# Substitutions in an antibody Fv against a cupin domain

An isoleucine stands out at this site on a cupin type-2 domain-containing protein: a hydrophobic side chain on strands and loops rich in glutamate and aspartate. The binder is an antibody Fv. Every structure and every change in binding described here is computed, not measured.

Target sequence: MPLSSTEDRLGRPSRSRVEKKQRRKSANFNFSLVNFYAGAKNKFHSHTSDQILFVTKGEGIVASEAEEVGISTGDTAFIPAGEKHWHGAADGQDFTHISLTGADSETTQYDD

Starting Fv: VH: EVQLVQSGAEVKKPGESLKISCKGSGYTFTDHYMHWVRQAPGQRLEWMGSIYAGSGTPAYNQKFKDRFVFSLDTSVSTAYLQISSLKAEDTAVYYCARLNGLYLAYWGQGTTVTVSS VL: DIQMTQSPSSVSASVGDRVTITCSASQGSGSWVNWYQQKPGKAPKLLIYHASRLQSGVPSRFSGSGSGTDFTLTISSLQPEDFATYYCQYAKSLPWTFGGGTKLEIK

The predicted pose of the binder on its target:
Amino acid sequence: MPLSSTEDRLGRPSRSRVEKKQRRKSANFNFSLVNFYAGAKNKFHSHTSDQILFVTKGEGIVASEAEEVGISTGDTAFIPAGEKHWHGAADGQDFTHISLTGADSETTQYDD
Amino acid sequence: EVQLVQSGAEVKKPGESLKISCKGSGYTFTDHYMHWVRQAPGQRLEWMGSIYAGSGTPAYNQKFKDRFVFSLDTSVSTAYLQISSLKAEDTAVYYCARLNGLYLAYWGQGTTVTVSS
Amino acid sequence: DIQMTQSPSSVSASVGDRVTITCSASQGSGSWVNWYQQKPGKAPKLLIYHASRLQSGVPSRFSGSGSGTDFTLTISSLQPEDFATYYCQYAKSLPWTFGGGTKLEIK
Repeated sequence: MPLSSTEDRLGRPSRSRVEKKQRRKSANFNFSLVNFYAGAKNKFHSHTSDQILFVTKGEGIVASEAEEVGISTGDTAFIPAGEKHWHGAADGQDFTHISLTGADSETTQYDD
Repeated sequence: EVQLVQSGAEVKKPGESLKISCKGSGYTFTDHYMHWVRQAPGQRLEWMGSIYAGSGTPAYNQKFKDRFVFSLDTSVSTAYLQISSLKAEDTAVYYCARLNGLYLAYWGQGTTVTVSS
Repeated sequence: DIQMTQSPSSVSASVGDRVTITCSASQGSGSWVNWYQQKPGKAPKLLIYHASRLQSGVPSRFSGSGSGTDFTLTISSLQPEDFATYYCQYAKSLPWTFGGGTKLEIK
């Protein structure tokens, strides 16, 4: 299965800069390892379920319309269902996190 | 080139109001947060809050949430800081700055506000 | 709120000297600390972001290091134009806070 790809915040095509790996399938959860390369960031989106991010390598940014928040290895970010957000690597760096959502979660993209 | 140009210096009396403008150019205004930073004479820099230009969603430092209002006019790529019921303690330089990935790379020139009887 | 304790509050130094300025964060900040230079009557200028990354156009004599709670800004060979006040900034989460500043003066 192809890893997830998103354009970076600078509008350039960067699908190869975001990779999603799913090692085992759960009936109740989407559980994935997601890699962002060279400062790549996704665009504003939301999920129909809650999302939990756990940082396994590097540092990244999680943003809502209200704020940007830095996250570091070992941090957990909780993103409520329906919350408009984006996330990705700190500028010029690689960033890896676990993503956990509900198995039936659907994603809405907002930019374009 | 990214530029932030602020309105000129203000001399006010206690109890008056003012509105500082910050016009952004050289970038897509609605893709970025605009931050406001205050510096009273001889004091450290003090973060006041921000506004996301894409939605108008503000975040205020709790210290500044009562008399300080952030707003936008996206048609002219301009952020505003409004201060009501001015006090002598509001005498300071007020900066706008554009957020880049959790750092402030671009700053306005500052607006000096003097509040005196 | 995170407190940024910056030291020293002032430094007198000669051109060519190596200068080190420190900041301590009251809780773990990852690498989310920035450094700014400010000259009298001017807006702050970003020098270092994300603890150690040099902003474009900033001379390579400036460097930053640290993670977690302890951060340093180093000027390896002081130049006449480096006399200014320097601020660290906690930026991991809101509210953001700045250090008290370090005034660097020519001796």

Numbering runs sequentially along each chain, without an antibody scheme. Binder residues carry VH or VL, and all others belong to the target. Each design is compared with the working design, the best so far, which is initially the starting Fv.

## 1. VH Tyr52 to Ile

Swapping in Ile for VH Tyr52 is predicted to leave a weaker binder. In CDR-H2, the tyrosine lies against target Phe44 and Glu65. Isoleucine keeps only Phe44, and VH Tyr33 also loses Glu65, although VH Tyr103 settles against Asp91. A broad ring probably covers these loop residues better than a short, branched chain.

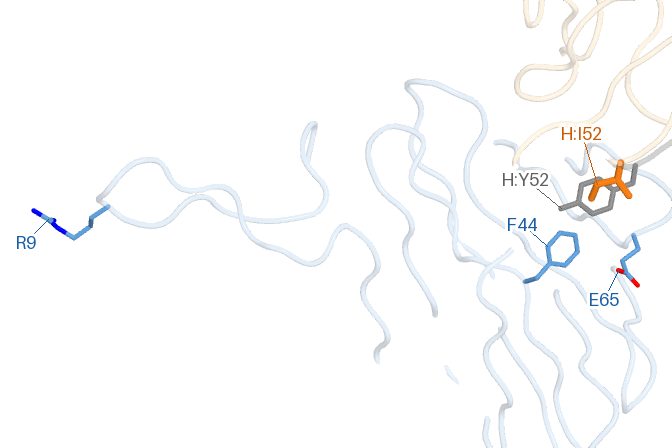
VH Tyr52 to Ile, with the old side chain gray, the new one orange, and target Arg9, Phe44 and Glu65 blue. Here and below, any dashes link polar atoms that lie close in one sampled model; the text counts only contacts that most of the models share.

## 2. VH His32 to Tyr

Relative to the working design, VH His32 to Tyr leaves the modelled association about the same. Neither ring makes lasting contact with the target from this CDR-H1 position. An added hydrogen bond from VL Lys92 to the Gly70 backbone brings no evident benefit, and histidine stays.

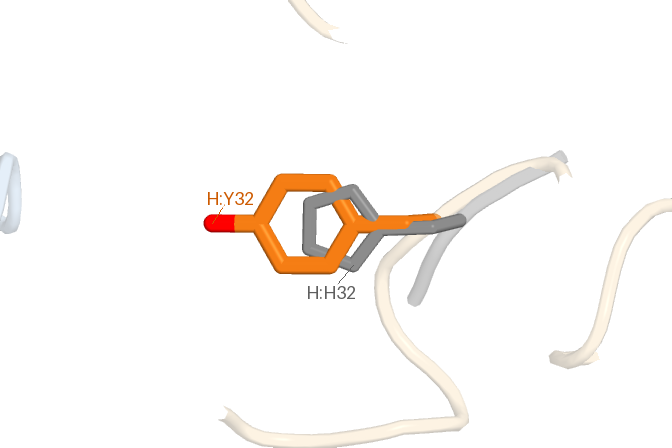
VH His32 to Tyr, with no target residue near enough to draw.

## 3. VH Thr57 to Ile

With VH Thr57 changed to Ile, predicted binding is essentially preserved. Both side chains rest on target Glu65 and Ala66 from CDR-H2. Both are beta-branched, so shape may matter more here than the hydroxyl. Threonine is retained.

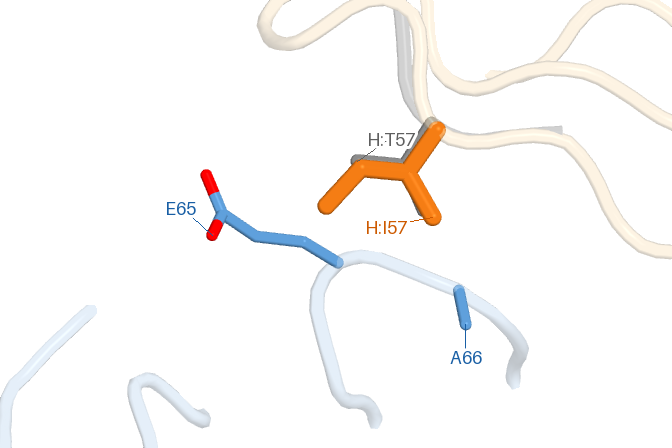
VH Thr57 to Ile, beside target Glu65 and Ala66.

## 4. VL Trp32 to Ser

The computed affinity of the VL Trp32 to Ser variant comes out far behind the working design. This CDR-L1 tryptophan covers target Glu59, Gly60, Ile61, Gly70 and Ala90 and hydrogen-bonds to Ser72. With serine, the Fv cannot be placed reliably. Glycines let a flat ring approach the backbone, and serine is probably much too small to fill that space.

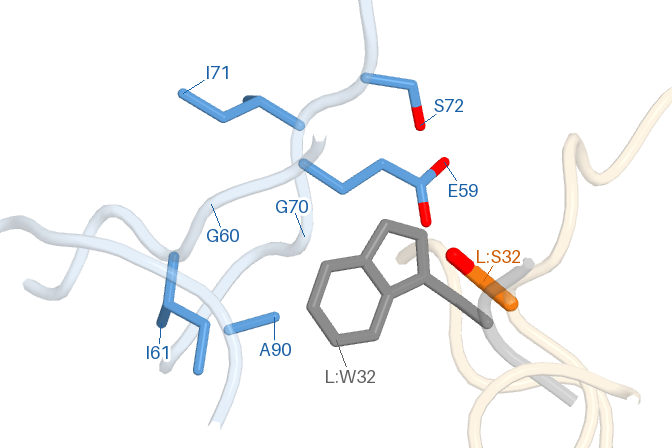
VL Trp32 to Ser, overlaid on the earlier pose, with target Glu59, Gly60, Ile61, Gly70, Ile71, Ser72 and Ala90.

## 5. VL Trp32 to Pro

For VL Trp32 to Pro, the prediction is that binding worsens sharply, again without a dependable complex. Proline has neither the indole's area nor its hydrogen-bond donor, and it constrains the loop. Taken with serine, this suggests that the large ring anchors the interface.

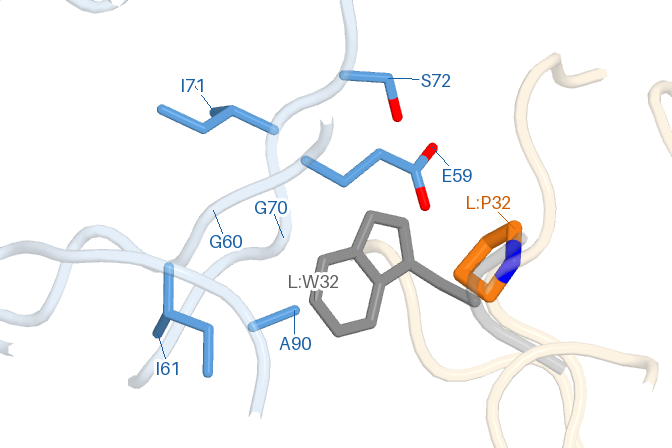
VL Trp32 to Pro, overlaid on the earlier pose, with target Glu59, Gly60, Ile61, Gly70, Ile71, Ser72 and Ala90.

## 6. VH Leu102 to Tyr

Putting Tyr in place of VH Leu102 is expected to give a much weaker binder. From CDR-H3, leucine nestles against target Ile61 and Glu68, offering a nonpolar partner for the isoleucine. The variant has no trustworthy bound arrangement, perhaps because a long, rigid ring does not match the space.

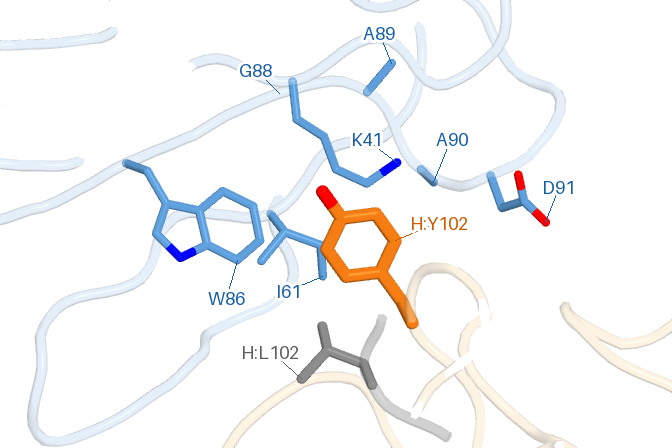
VH Leu102 to Tyr, with target Lys41, Ile61, Trp86, Gly88, Ala89, Ala90 and Asp91.

## 7. VH Tyr103 to Gln

Against the working design, VH Tyr103 to Gln weakens the predicted association. The CDR-H3 tyrosine hydrogen-bonds to target Asp91, which glutamine only grazes, and VH Tyr33 also loses its hold on Glu67. Glutamine can donate hydrogen bonds but apparently lacks the reach or rigidity needed here.

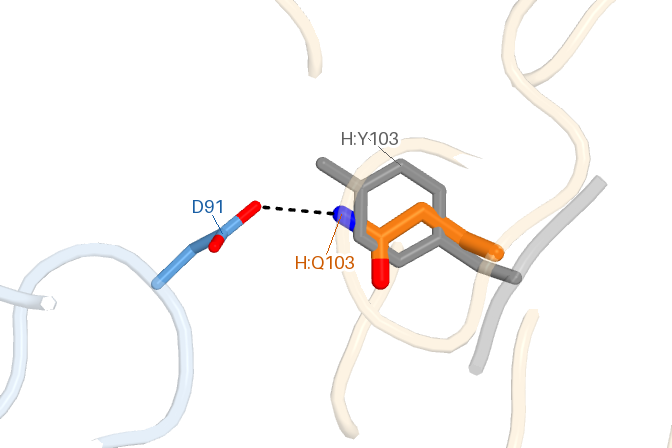
VH Tyr103 to Gln, beside target Asp91.

## 8. VH Leu102 to Ile

When VH Leu102 becomes Ile, modelled binding is greatly diminished. No reliable complex remains to replace the leucine's fit against target Ile61 and Glu68. The isomers share size and hydrophobicity but branch at different carbons, so this result and the tyrosine both point to a requirement for shape.

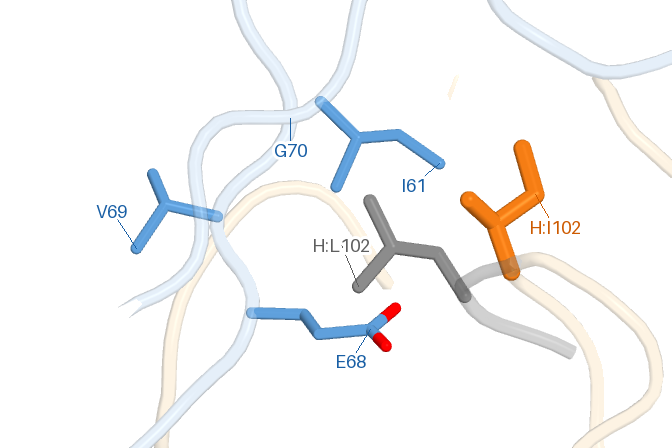
VH Leu102 to Ile, overlaid on the earlier pose, with target Ile61, Glu68, Val69 and Gly70.

## 9. VL Ser93 to Tyr

The expected affinity of the VL Ser93 to Tyr variant falls far short of the working design. Serine only brushes target Val69, yet the tyrosine version has no convincing placement. Bulk here may disturb CDR-L3, where neighboring VL Lys92 engages the Gly70 backbone and forms a salt bridge with Asp75.

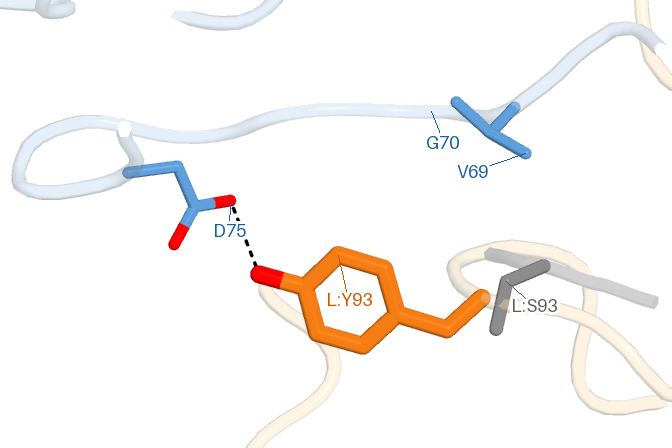
VL Ser93 to Tyr, with target Val69, Gly70 and Asp75.

## 10. VH Ser55 to Thr

For VH Ser55 to Thr, computed binding worsens markedly. Either residue merely skims target Glu65 from CDR-H2. VH Thr57 loses Glu65 and VH Leu99 loses Glu68, while VH Tyr33 gains Ala66 and VL Trp32 hydrogen-bonds to Glu59. These shifts do not readily explain so large a cost for a methyl group.

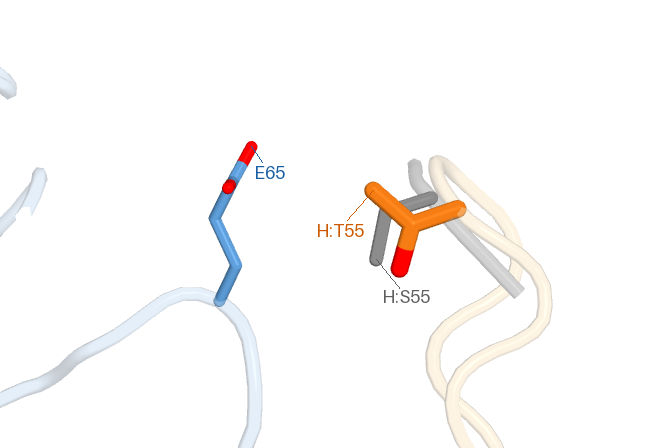
VH Ser55 to Thr, beside target Glu65.

## 11. VL Ser93 to Leu

Exchanging VL Ser93 for Leu should, by prediction, leave a far weaker binder. Serine's light touch on target Val69 disappears without a stable replacement. VH Tyr33 loses its contact with Glu65 and its hydrogen bond to the Glu67 backbone, and VH Leu99 loses Glu68. As with tyrosine, extra bulk seems to unsettle the wider interface.

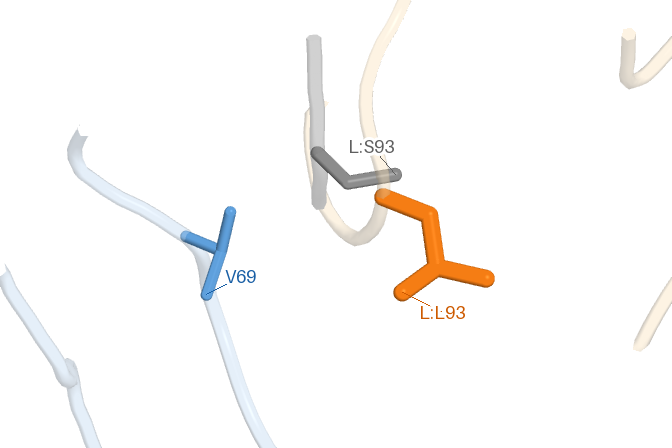
VL Ser93 to Leu, beside target Val69.

## 12. VL Gly30 to Ser

Compared with the working design, VL Gly30 to Ser greatly weakens the modelled association. The glycine sits at the fringe of target Glu59 and Ser72, and the variant yields no credible complex. CDR-L1 may need glycine's backbone freedom or small size to position VL Trp32.

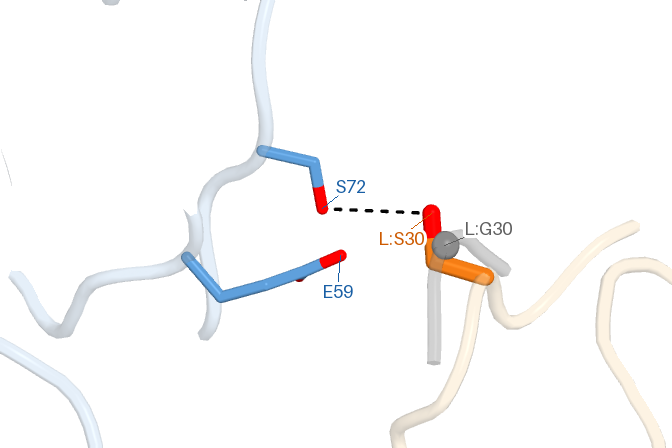
VL Gly30 to Ser, with target Glu59 and Ser72.

## 13. VL Ser29 to Asn

With VL Ser29 changed to Asn, predicted binding is enhanced. Serine has no persistent target contact, whereas asparagine hydrogen-bonds to Asp75, and VH Tyr103 additionally leans on Asp91. The longer, neutral donor plausibly bridges the gap from CDR-L1 to the carboxylate. This becomes the working design.

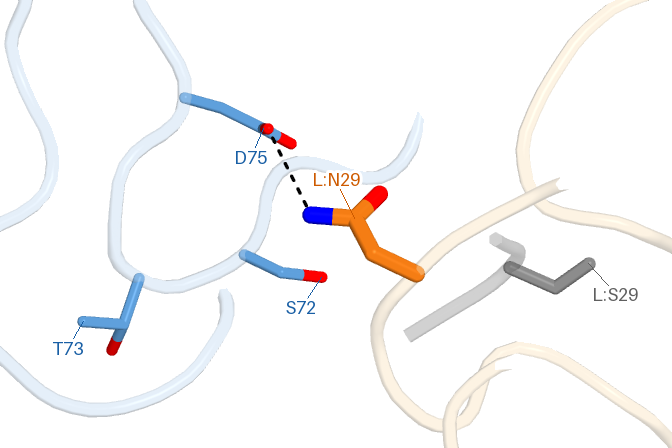
VL Ser29 to Asn, with target Ser72, Thr73 and Asp75.

## 14. VL Asn29 to Glu

The computed affinity of the VL Asn29 to Glu variant comes out behind the working design. The hydrogen bond to target Asp75 gives way to a close pair of negative charges. Their repulsion likely outweighs a new hydrogen bond from VL Trp32 to Glu59. Asparagine stays.

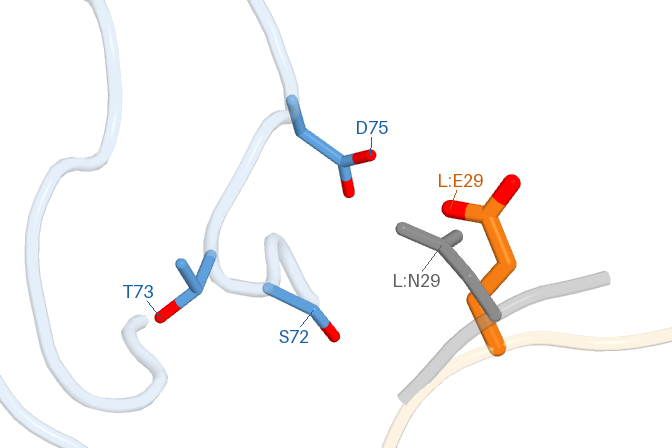
VL Asn29 to Glu, with target Ser72, Thr73 and Asp75.

## 15. VH Thr57 to Ile

For VH Thr57 to Ile, now alongside VL Asn29, predicted binding holds about level. Contact with target Glu65 and Ala66 persists. VH Ser55 gains packing and a hydrogen bond to the Glu65 backbone, while VH Tyr33 loses Glu65, perhaps an even trade. Threonine remains.

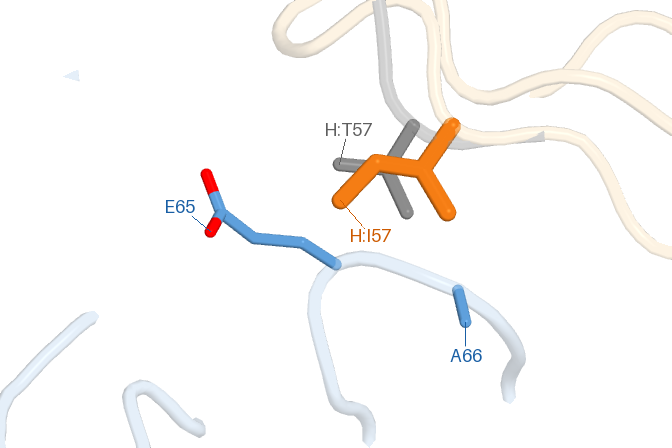
VH Thr57 to Ile, beside target Glu65 and Ala66.

## 16. VH Gly101 to Glu

Introducing Glu at VH Gly101 is expected to leave a weaker binder. The CDR-H3 glycine scarcely meets target Ile61 and Glu68. Glutamate lies against Lys41, Ile61 and Asp91, forming a salt bridge with Lys41 and a hydrogen bond to the Asp91 backbone. VL Trp32 and VL Tyr49 gain hydrogen bonds to Glu59 and Asp91, respectively.

However, the new carboxylate sits near that of Asp91, and VH Tyr103 loses both its hydrogen bond and its packing there. Repulsion and this loss probably outweigh the gains.

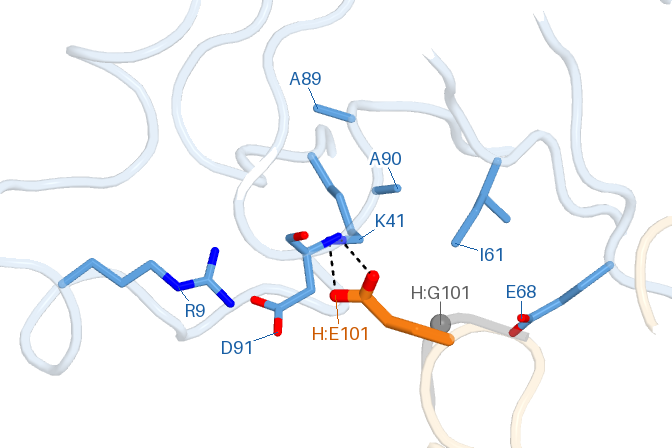
VH Gly101 to Glu, with target Arg9, Lys41, Ile61, Glu68, Ala89, Ala90 and Asp91.

## 17. VH His32 to Tyr

Relative to the working design with VL Asn29, VH His32 to Tyr scarcely alters the computed association. Again neither side chain engages the target consistently, which likely explains the indifference. Histidine is kept.

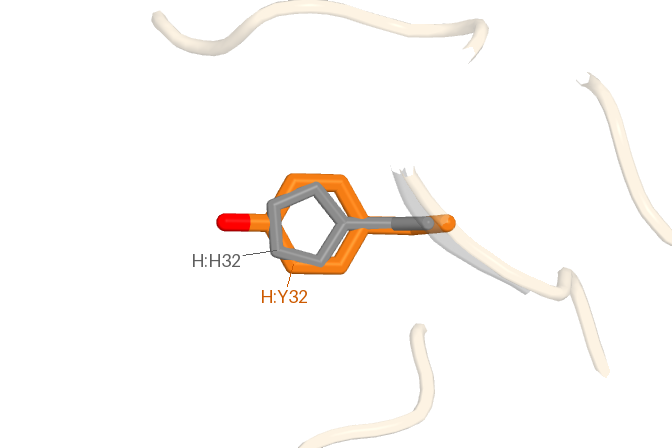
VH His32 to Tyr, with no target residue within drawing distance.

## 18. VH Gly101 to Ser

When VH Gly101 becomes Ser, modelled binding is enhanced. Where glycine only edges target Ile61 and Glu68, serine hydrogen-bonds to Asp91. VH Tyr103 stops packing against Asp91 but keeps its hydrogen bond. Unlike glutamate, a small neutral donor seems able to share this carboxylate. The substitution is carried forward.

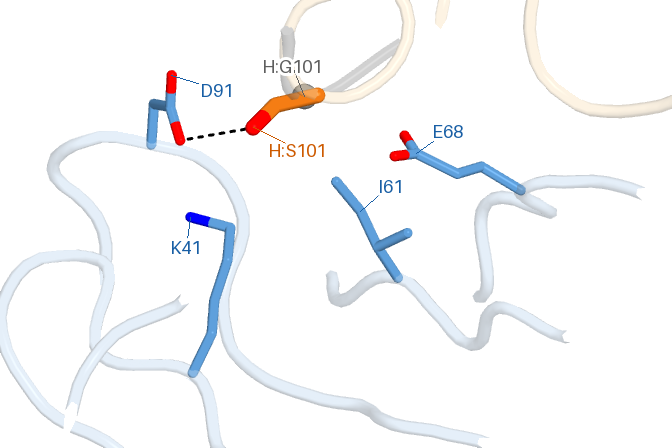
VH Gly101 to Ser, with target Lys41, Ile61, Glu68 and Asp91.

## The resulting Fv

The best design overall combines VL Ser29 to Asn with VH Gly101 to Ser. It is predicted to bind better than the starting Fv, through a confidently modelled interface.

Final Fv: VH: EVQLVQSGAEVKKPGESLKISCKGSGYTFTDHYMHWVRQAPGQRLEWMGSIYAGSGTPAYNQKFKDRFVFSLDTSVSTAYLQISSLKAEDTAVYYCARLNSLYLAYWGQGTTVTVSS VL: DIQMTQSPSSVSASVGDRVTITCSASQGNGSWVNWYQQKPGKAPKLLIYHASRLQSGVPSRFSGSGSGTDFTLTISSLQPEDFATYYCQYAKSLPWTFGGGTKLEIK

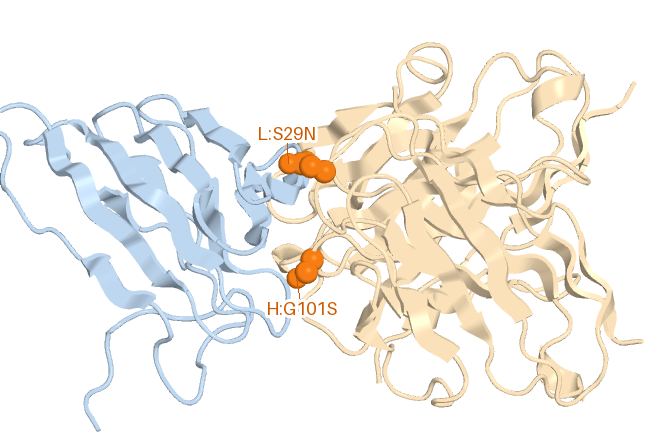
The whole final complex, with the target pale blue, the binder pale orange, and side chains that differ from the start as orange spheres.

## What the target wants

The predictions favor a core of VL Trp32, a broad ring over target Gly60, Ile61 and Gly70, and VH Leu102, whose particular shape appears to suit Ile61 and Glu68. They also favor tyrosine at VH 52, against Phe44 and Glu65, and at VH 103, reaching Asp91. VH Tyr33 along Ser64 to Glu68, VL His50 at Glu59 and Gln93, and VL Lys92 at Gly70 and Asp75 also carry the modelled interface, but are untested by substitution.

The predicted gains come from compact neutral donors facing target aspartates: VL Asn29 toward Asp75 and VH Ser101 toward Asp91. Avoid glutamate at either position, even where it offers a salt bridge. Keep VL Gly30, VL Ser93 and VH Ser55 small, since enlarging them is computed to cost heavily despite their marginal contacts. VH 32 tolerates His or Tyr, and VH 57 Thr or Ile, with no clear predicted advantage either way.